# Tuning a minibinder against an actinomycete VOC domain protein

The surface covered in this run belonged to a VOC domain-containing protein from Actinomycetes. It combined helical segments bearing acidic and hydrophobic side chains, strands carrying histidines and a phenylalanine, and several loops.

Target sequence: MCEEPRVDLELDGLEVHFDHTAVAAPRIADLLPLYRDLLGGRHLGGGGDNRAAGYRTLQLTYANGNKVELMEPLAGSTFFDSFFELTRGRGGVHHLNFHVNDLDAAVARLTARGYRLHGLNRSDVRWQEVFLHPKEAHGVLIQLAQPGPRDPAEPRPSLEEVLAGRGRNGNGIPSP

Starting 64-residue minibinder: MTERQGKALLKAIETNDKEKLYNLQFTAFIFEGDIPSEDDFEDFEELKEYLKEYVDEFFEELER

In silico complex, binder last:
């Protein structure tokens, strides 16, 4: 049996791994019949509201460990306006997320190679992030994120709590 | 950019809300062909002037 070797990008201590695909739509609840009920995604406590940016997220984990993030705008938010205009109101794949162990190092390496980065946000030490514009990434919005430590004893919100807006304020509460 | 995003940008400029302006600029332009970079300007005032002109032209074109 031949398996493709993993490409390890540990360059001078910088570690990068793919974490999830994000799908955005007007309402997360409309995505659940397909992504949760039919395709078998499980909510393992990931998600919440990013009130500053104006979106709600719910992470689903699949049997092989891969994750899909489901997203919707919060009331009054314009966060997805341009995306919904592009997708004619239906939504679709919004971004790919990669985790990094050192966001500053990742930014430095990408900018040294001529990439432009946008939306750098270090204000939440539990989730720091930056984006590559689709023009730089062959049509795909790429999010680079540095997750911070999380207390494993801290309760995770239920699916119903996330959908109701009672999840953690802040970006990127990942599923385990 | 949508009309709602343009209005939100103008309000952030008028209220001098730097954090909101940066967040709105990111989302308003992330799926456009060109996006203003924070590195393209010497300071926040130059960014505001650029965005004000851009949004004014956007609304002018909508009224045609």
């Amino acid at each position: 049996m031949c398996e493709e070797p993993r490409v390890d990008l540990e360059l001078d201590g910088l570690e990068v791994h793919f974490d999830h695909t994000a799908v955005a739509a007007p309402r997360i609840a409309d995505l659940l019949p397909l992504y949760r009920d039919l395709l078998g995604g499980r909510h393992l406590g990931g998600g919440g509201d990013n009130r500053a940016a104006g979106y709600r997220t719910l992470q689903l984990t699949y049997a092989n460990g891969n994750k899909v993030e489901l997203m919707e705008p919060l009331a009054g938010s314009t966060f997805f306006d341009s995306f919904f205009e592009l997708t004619r109101g239906r939504g679709g794949v919004h971004h790919l997320n990669f985790h990094v162990n050192d966001l500053d190092a990742a930014v430095a390496r990408l900018t040294a190679r001529g990439y432009r980065l946008h939306g750098l946000n270090r204000s939440d030490v539990r989730w720091q992030e930056v984006f590559l514009h689709p023009k730089e990434a062959h049509g795909v919005l790429i999010q680079l994120a540095q997750p911070g430590p999380r207390d494993p004893a801290e309760p995770r919100p239920s699916l119903e709590e996330v959908l109701a807006g009672r999840g953690r304020n802040g970006n990127g509460i990942p599923s385990p | 950019m949508t009309e709602r995003q343009g209005k939100a940008l103008l309000k952030a400029i008028e209220t001098n809300d730097k954090e909101k302006l940066y967040n709105l600029q990111f989302t308003a332009f992330i799926f456009e062909g060109d996006i203003p970079s924070e590195d393209d300007f010497e300071d926040f005032e130059e960014l505001k002037e650029y965005l004000k002109e851009y949004v004014d032209e956007f609304f002018e074109e909508l009224e045609r």

All structures and binding effects here were model predictions, and experiments might show something different. A script chose the substitutions, and each mutant was compared with its parent, the best design up to that point. The starting binder had no reliably modelled position on the target.

## 1. Lys20→Gln + Asn23→Ile + Ile30→Leu + Phe31→Trp

These four substitutions in binder helix 2 were predicted to favor complex formation. The binder now took up a defined pose. Gln20 hydrogen-bonded to the backbone of target Ala52, and Ile23 rested against target Ala52 and Ala53. Leu30 met target Leu141 and made a backbone hydrogen bond to target His133, while Trp31 lay against target Ser82, Phe83, Leu86, Pro134 and Leu141.

A large indole plausibly suited that mostly nonpolar patch, though no single substitution could take the credit. This mutant became the parent.

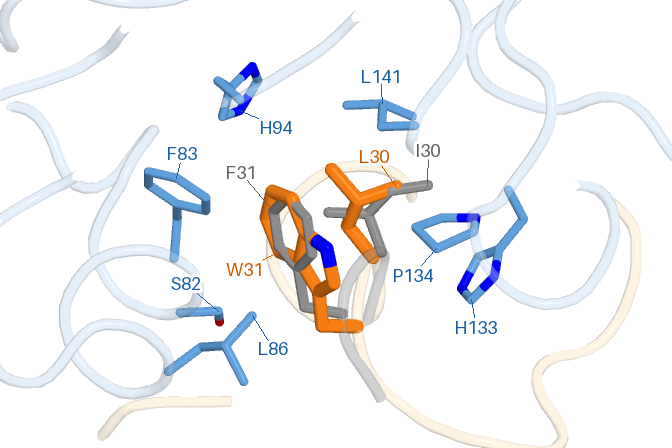
Phe31→Trp and Ile30→Leu, with old side chains in gray, new ones in orange and target residues, including Phe83, Leu86, His133 and Leu141, in blue. Here and below, any dashes link polar atoms that lie close in one sampled model; some don't hold up in repeat predictions, and the text doesn't count them.

## 2. Glu38→Asp

Predicted affinity was maintained after Glu38→Asp. In this binder loop, glutamate had only grazed target Gly119 and Leu120. The shorter aspartate hydrogen-bonded to their backbones, leaned on target His118 and paired main chains with target Leu117. Elsewhere, binder Glu19 gained contact with target Ala52, and binder Glu32 lost a backbone hydrogen bond to target His133. The exchange brought no net benefit, so the parent stayed.

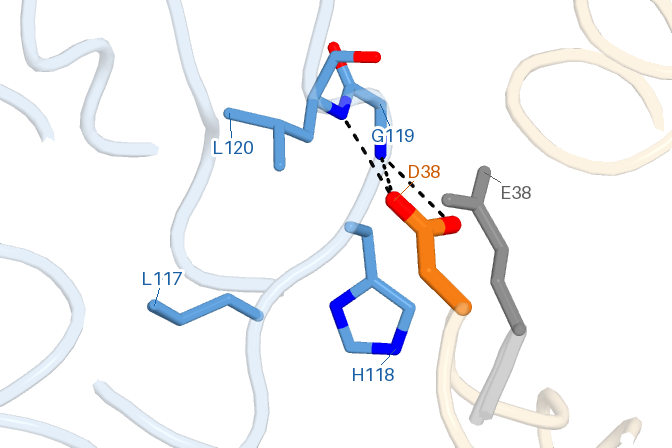
Glu38→Asp beside target Leu117, His118, Gly119 and Leu120.

## 3. Gln25→Ser

Modelled affinity following Gln25→Ser turned out essentially unchanged. Although on binder helix 2, neither side chain held a lasting contact with the target, which probably explained the tolerance. Binder Glu19 again settled against target Ala52 without benefit, and the serine was not kept.

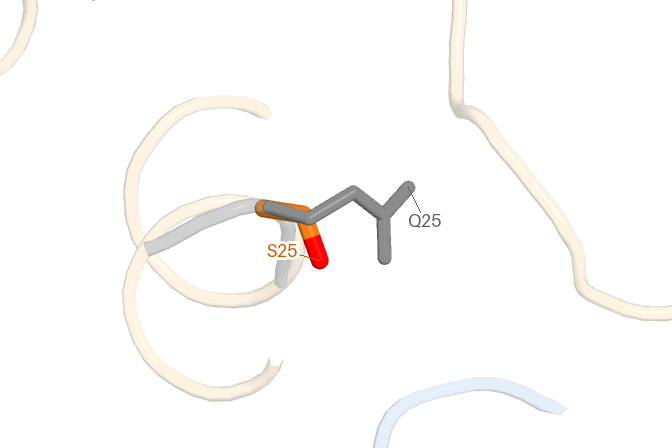
Gln25→Ser, with no target residue near enough to draw.

## 4. Asn16→Asp

The computed verdict on Asn16→Asp was beneficial. The contacts did not explain it: this binder loop position had no persistent target partner before or after, and a salt bridge from binder Asp34 to target Lys135 disappeared. The new charge may have acted indirectly, perhaps on the binder's own fold. Asp16 was carried forward.

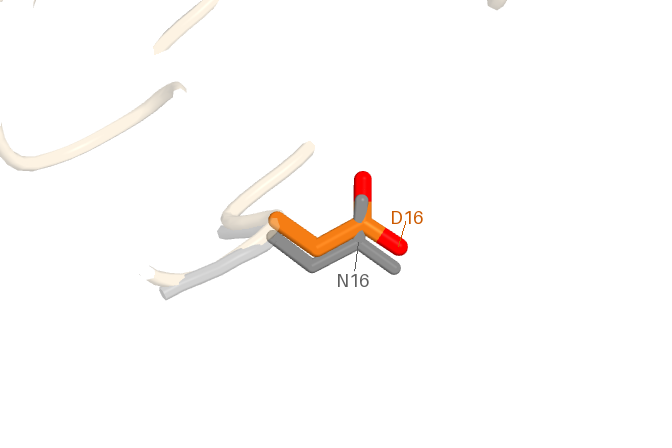
Asn16→Asp, with no target residue within drawing range.

## 5. Gln20→Val

For Gln20→Val, the predicted result was a loss of binding relative to the parent. The glutamine on helix 2 had reached the backbone of target Ala52, whereas valine, short and unable to hydrogen-bond through its side chain, lost touch with the target. Losing that bond was the likely cost, and new packing of binder Ile35 against target His118 did not make up for it. Gln20 stayed.

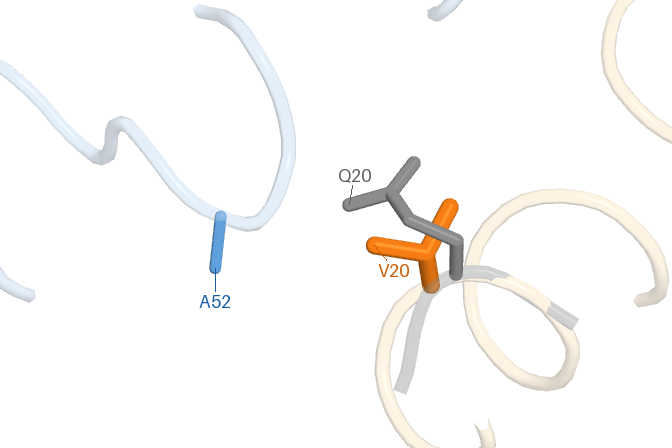
Gln20→Val next to target Ala52.

## 6. Glu32→Val + Asp34→Gly

Glu32→Val + Asp34→Gly came out as a predicted regression from the parent. Binder Glu32, on helix 2, had brushed target His133, and binder Asp34, in the following loop, had brushed target Lys135. Neither replacement kept a stable contact. Such faint interactions hardly accounted for the decline, and the share of each substitution was unclear. Both were dropped.

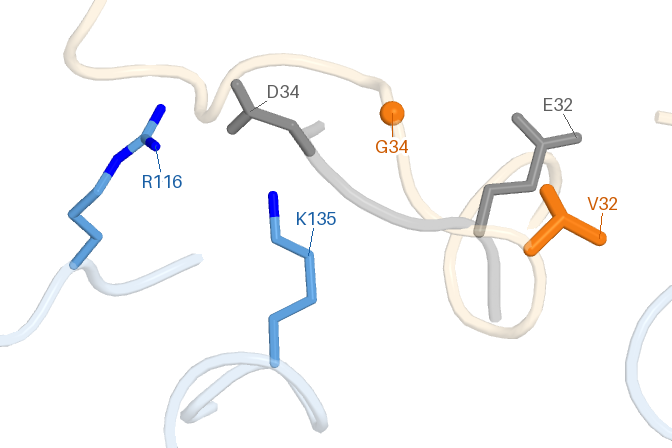
Asp34→Gly and Glu32→Val, with target Arg116 and Lys135.

## 7. Arg4→Leu + Gln5→Ile + Glu19→Phe + Phe29→Ile

This combination was predicted to strongly disfavor complex formation. The mutant could no longer be placed reliably on the target. In the parent's helix 1, Arg4 had formed a salt bridge with target Asp81, hydrogen-bonded to the backbone of target Ser77 and lain against target Thr78. Binder Gln5 had hydrogen-bonded to target Ser82 and the Thr78 backbone. On helix 2, Glu19 and Phe29 had only skimmed target Ala52 and His133, respectively.

Leucine and isoleucine could not reproduce the polar network of helix 1, making that the likeliest cause, although nothing was isolated. The parent was retained.

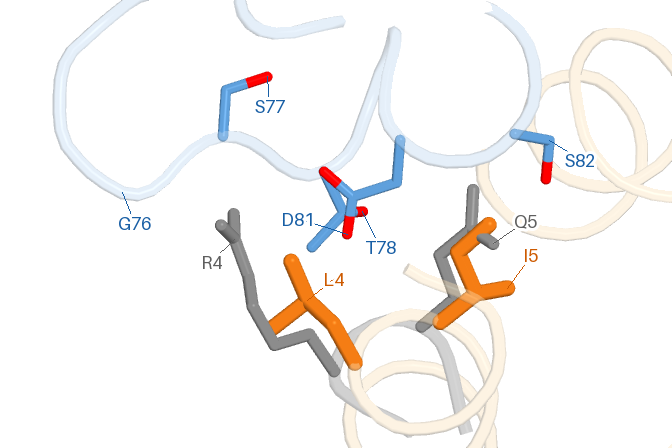
Arg4→Leu and Gln5→Ile, laid onto the parent's pose near target Ser77, Thr78, Asp81 and Ser82.

## 8. Asp34→Asn + Glu38→Gln

Expected affinity held level after Asp34→Asn + Glu38→Gln. Binder position 34 gave up its faint contact with target Lys135, position 38 moved its hydrogen bond from the backbone of target Gly119 to that of Leu120, and binder Ile35 met target His118. Neither loop charge appeared necessary, since a neutral amide can also bond to a backbone. The parent stood.

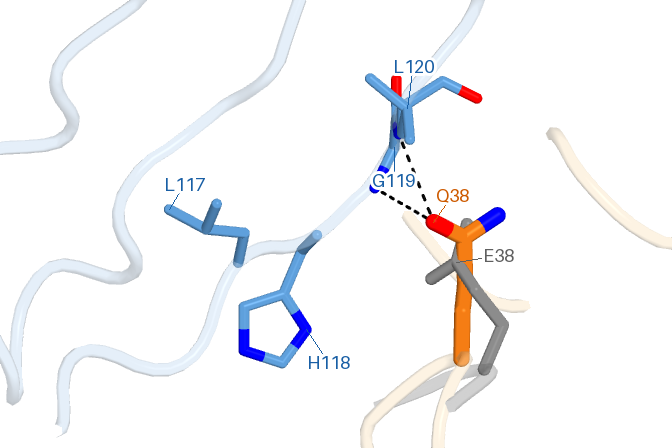
Glu38→Gln alongside target Leu117, His118, Gly119 and Leu120.

## 9. Gln5→Asn + Gln20→Gly + Trp31→Leu + Asp34→Trp

Predicted affinity following these substitutions turned out far lower. No dependable pose remained. Asparagine shortened the binder side chain that had reached target Thr78 and Ser82, and glycine removed the one bonded to target Ala52. Leucine offered much less surface than Trp31, which had spanned target Ser82, Phe83, Leu86, His94, Pro134 and Leu141. The binder's loop also gained a bulky tryptophan where Asp34 had grazed target Lys135. Any of these could have contributed, and none was kept.

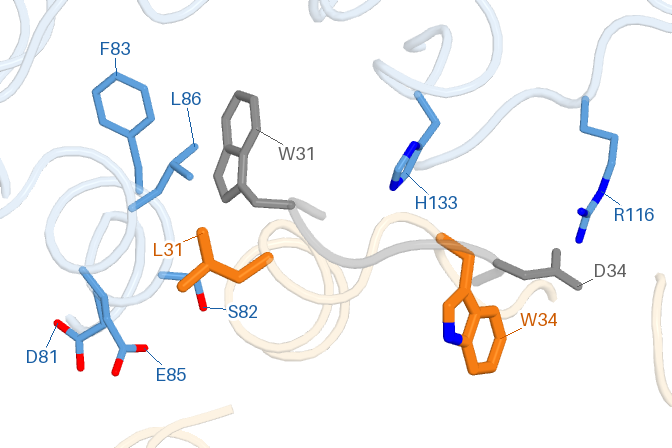
Trp31→Leu and Asp34→Trp, overlaid on the parent's pose near target Ser82, Phe83, Leu86, Arg116 and His133.

## 10. Glu49→Ala

The model's verdict on Glu49→Ala was inconsequential. This position on binder helix 3 stayed clear of the target with either residue. The salt bridge between binder Asp34 and target Lys135 returned without any gain, suggesting that it mattered little. The parent was unchanged.

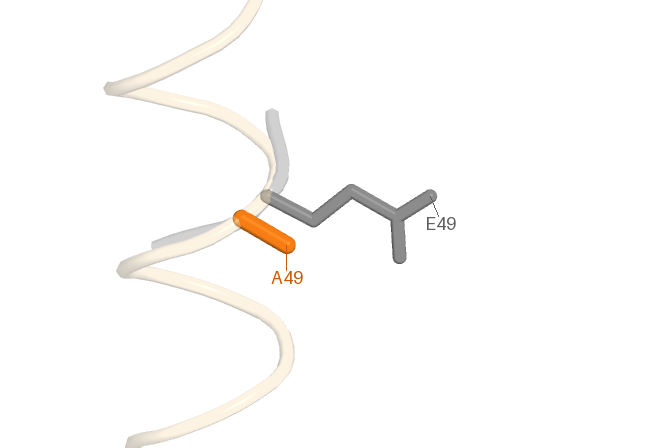
Glu49→Ala, with no target residue close enough to show.

## 11. Thr27→Val + Ala28→Leu

For Thr27→Val + Ala28→Leu, the predicted result was a large gain in binding over the parent. On binder helix 2, Val27 lay against target Phe79 as threonine had, but with a methyl in place of the hydroxyl, plausibly a better match for an aromatic ring. Leu28 only grazed target Ser82, to which Ala28 had made a backbone hydrogen bond.

The interface also shifted elsewhere. Binder Phe29 now packed against target His118 and His133, and binder Glu19 against target Ala52. Hydrogen bonds were lost from binder Gln5, Leu30 and Glu38 to target Thr78, His133 and Gly119, respectively. Better nonpolar packing may have outweighed those losses, but the two substitutions were never separated. Both entered the new parent.

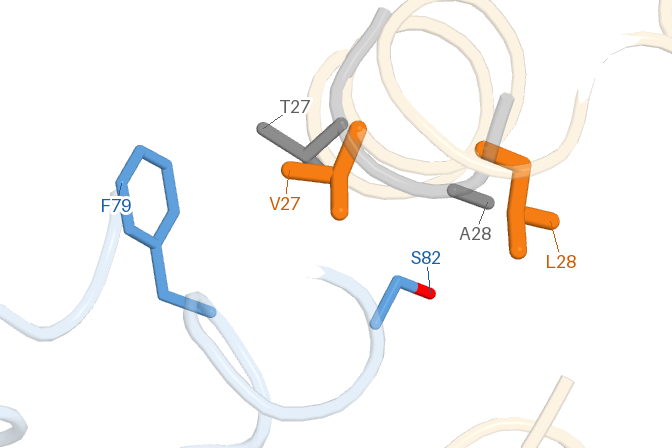
Thr27→Val and Ala28→Leu with target Phe79 and Ser82.

## 12. Phe44→Tyr + Glu57→Asn

Phe44→Tyr + Glu57→Asn registered no change from the parent in computed binding. Both positions lay on binder helix 3 and never engaged the target consistently, so the added hydroxyl and the lost charge presumably had little to act on. Neither was adopted.

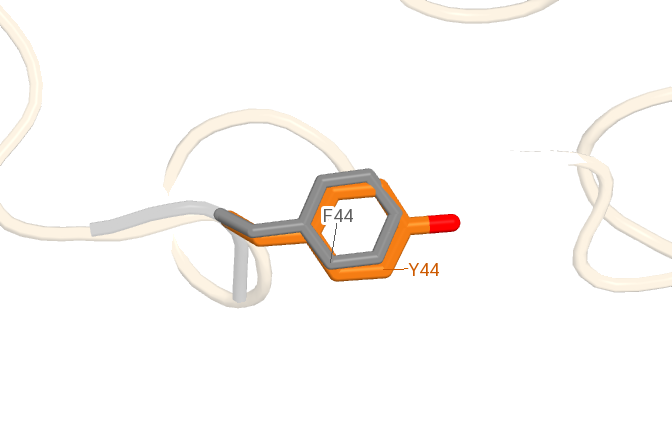
Phe44→Tyr, with no target residue in drawing range.

## 13. Thr2→Ala

Thr2→Ala was predicted to work heavily against complex formation. This one substitution left the binder without a well-defined pose. Just ahead of helix 1, the threonine had hydrogen-bonded to target Asp81 and nestled against target Asp81 and Glu85. Alanine lacked both the hydroxyl and the branched shape, so it probably removed an anchor on this acidic patch. Thr2 was retained.

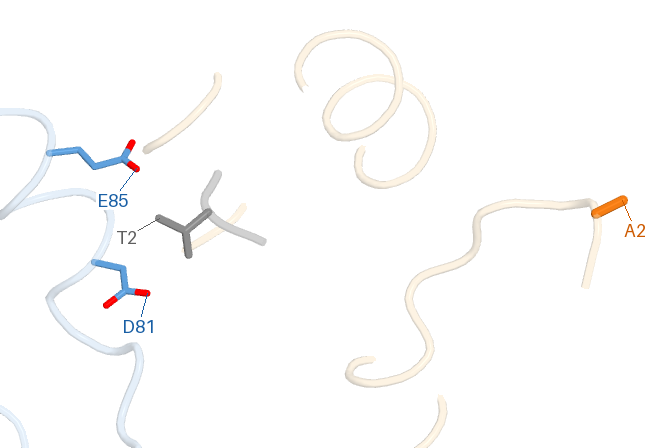
Thr2→Ala, laid onto the parent's pose beside target Asp81 and Glu85.

## 14. Glu32→Val + Leu51→Met

Modelled affinity was maintained after Glu32→Val + Leu51→Met. In this parent, binder Glu32 hydrogen-bonded to and rested on target Ser82, but sat near the like charge of target Glu85. Valine kept only a faint contact with Ser82, so the lost bond and the relieved repulsion may have cancelled. Position 51, on binder helix 3, had no target partner either way. The parent stayed.

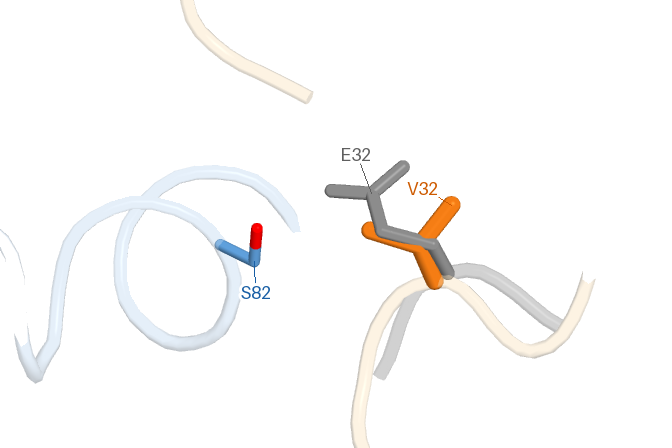
Glu32→Val near target Ser82.

## 15. Gln25→Ser + Asp34→Gly

Predicted affinity following Gln25→Ser + Asp34→Gly turned out about the same. Neither binder position made a lasting target contact before or after, and the mutant was not kept. Both substitutions from mutant 6 had now been tolerated apart, so that earlier loss may have depended on their pairing or on the older parent.

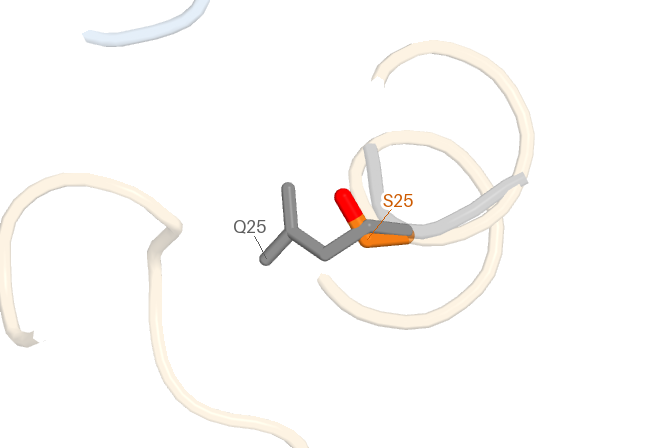
Gln25→Ser, with no target residue close enough to appear.

## 16. Glu57→Asn

The computed effect of Glu57→Asn alone was negligible. As in mutant 12, neither residue at this helix 3 position of the binder engaged the target, and the parent remained.

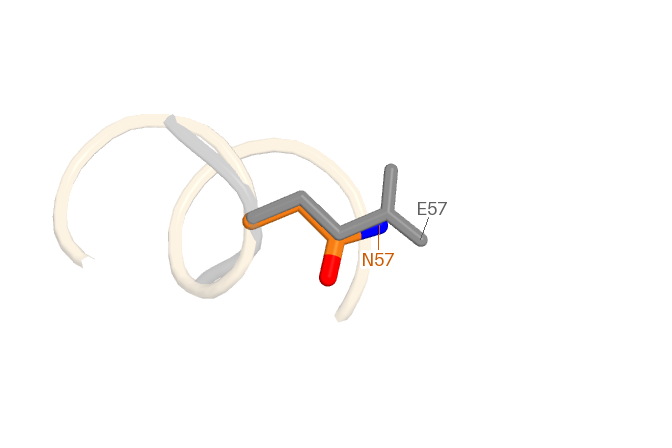
Glu57→Asn, with no target residue near enough to include.

## 17. Arg4→Phe + Leu28→Gly

For Arg4→Phe + Leu28→Gly, the predicted result was a large loss of binding. The pose became uncertain. Phenylalanine could replace neither binder Arg4's salt bridge with target Asp81 nor its hydrogen bond to the backbone of target Ser77. Binder Leu28 had only skimmed target Ser82, but glycine might have loosened helix 2. The outcome echoed mutant 7, although Arg4 was never changed alone. The mutant was discarded.

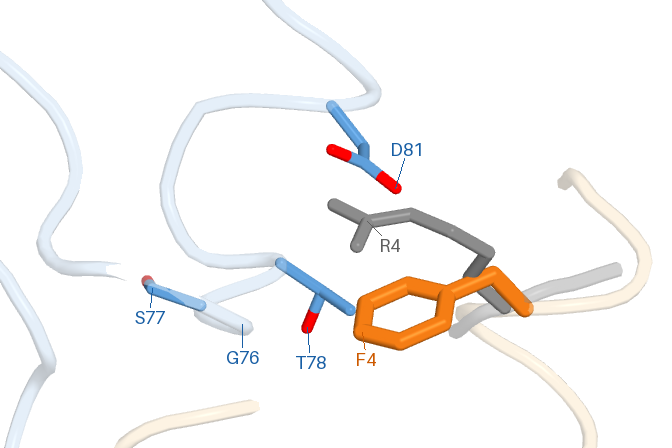
Arg4→Phe, overlaid on the parent's pose near target Gly76, Ser77, Thr78 and Asp81.

## The best design and what the target wanted

Mutant 11 was the overall best, with a well-defined modelled interface and far better predicted binding than the start. It carried Asn16→Asp + Lys20→Gln + Asn23→Ile + Thr27→Val + Ala28→Leu + Ile30→Leu + Phe31→Trp.

Final sequence: MTERQGKALLKAIETDDKEQLYILQFVLFLWEGDIPSEDDFEDFEELKEYLKEYVDEFFEELER

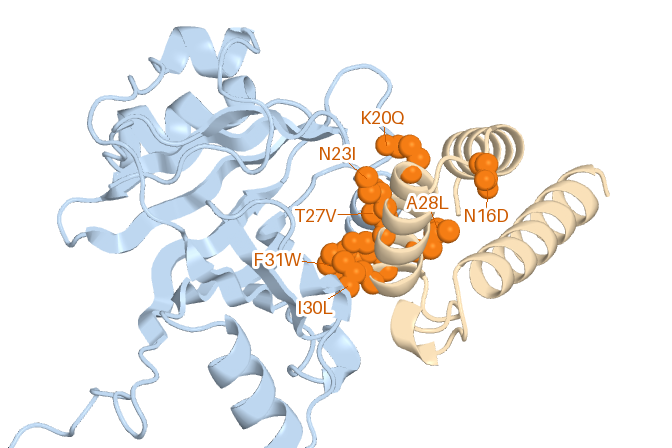
The final complex, with the target in pale blue, the binder in pale orange and side chains that differ from the start as orange spheres.

The predictions favored polar side chains at the binder's N-terminus, facing target Ser77, Thr78, Asp81, Ser82 and Glu85. A small hydroxyl-bearing residue at position 2 had the clearest support, while the positive Arg4 and the amide of Gln5 were tested only in combinations. They also favored Gln20, able to reach the backbone of target Ala52, and, for reasons the contacts left open, Asp16.

Along binder helix 2, the favored face was nonpolar. Ile23 and Val27 covered target Phe79, Leu30 met target Leu141, and the large Trp31 spanned the patch around target Phe83, Leu86 and Pro134. Binder Phe26 lay against target His118, Gly119 and Phe131, and binder Phe29 against target His118 and His133. In the binder's loop, Ser37 hydrogen-bonded to target His118 and Asp40 formed a salt bridge with target Arg116, though neither was varied.

The substitutions tried at binder positions 25 and 38 and on helix 3 made little predicted difference. The models argued against replacing the polar side chains at positions 2 and 20 with nonpolar ones and, less directly, against doing so at 4 and 5 or shrinking Trp31.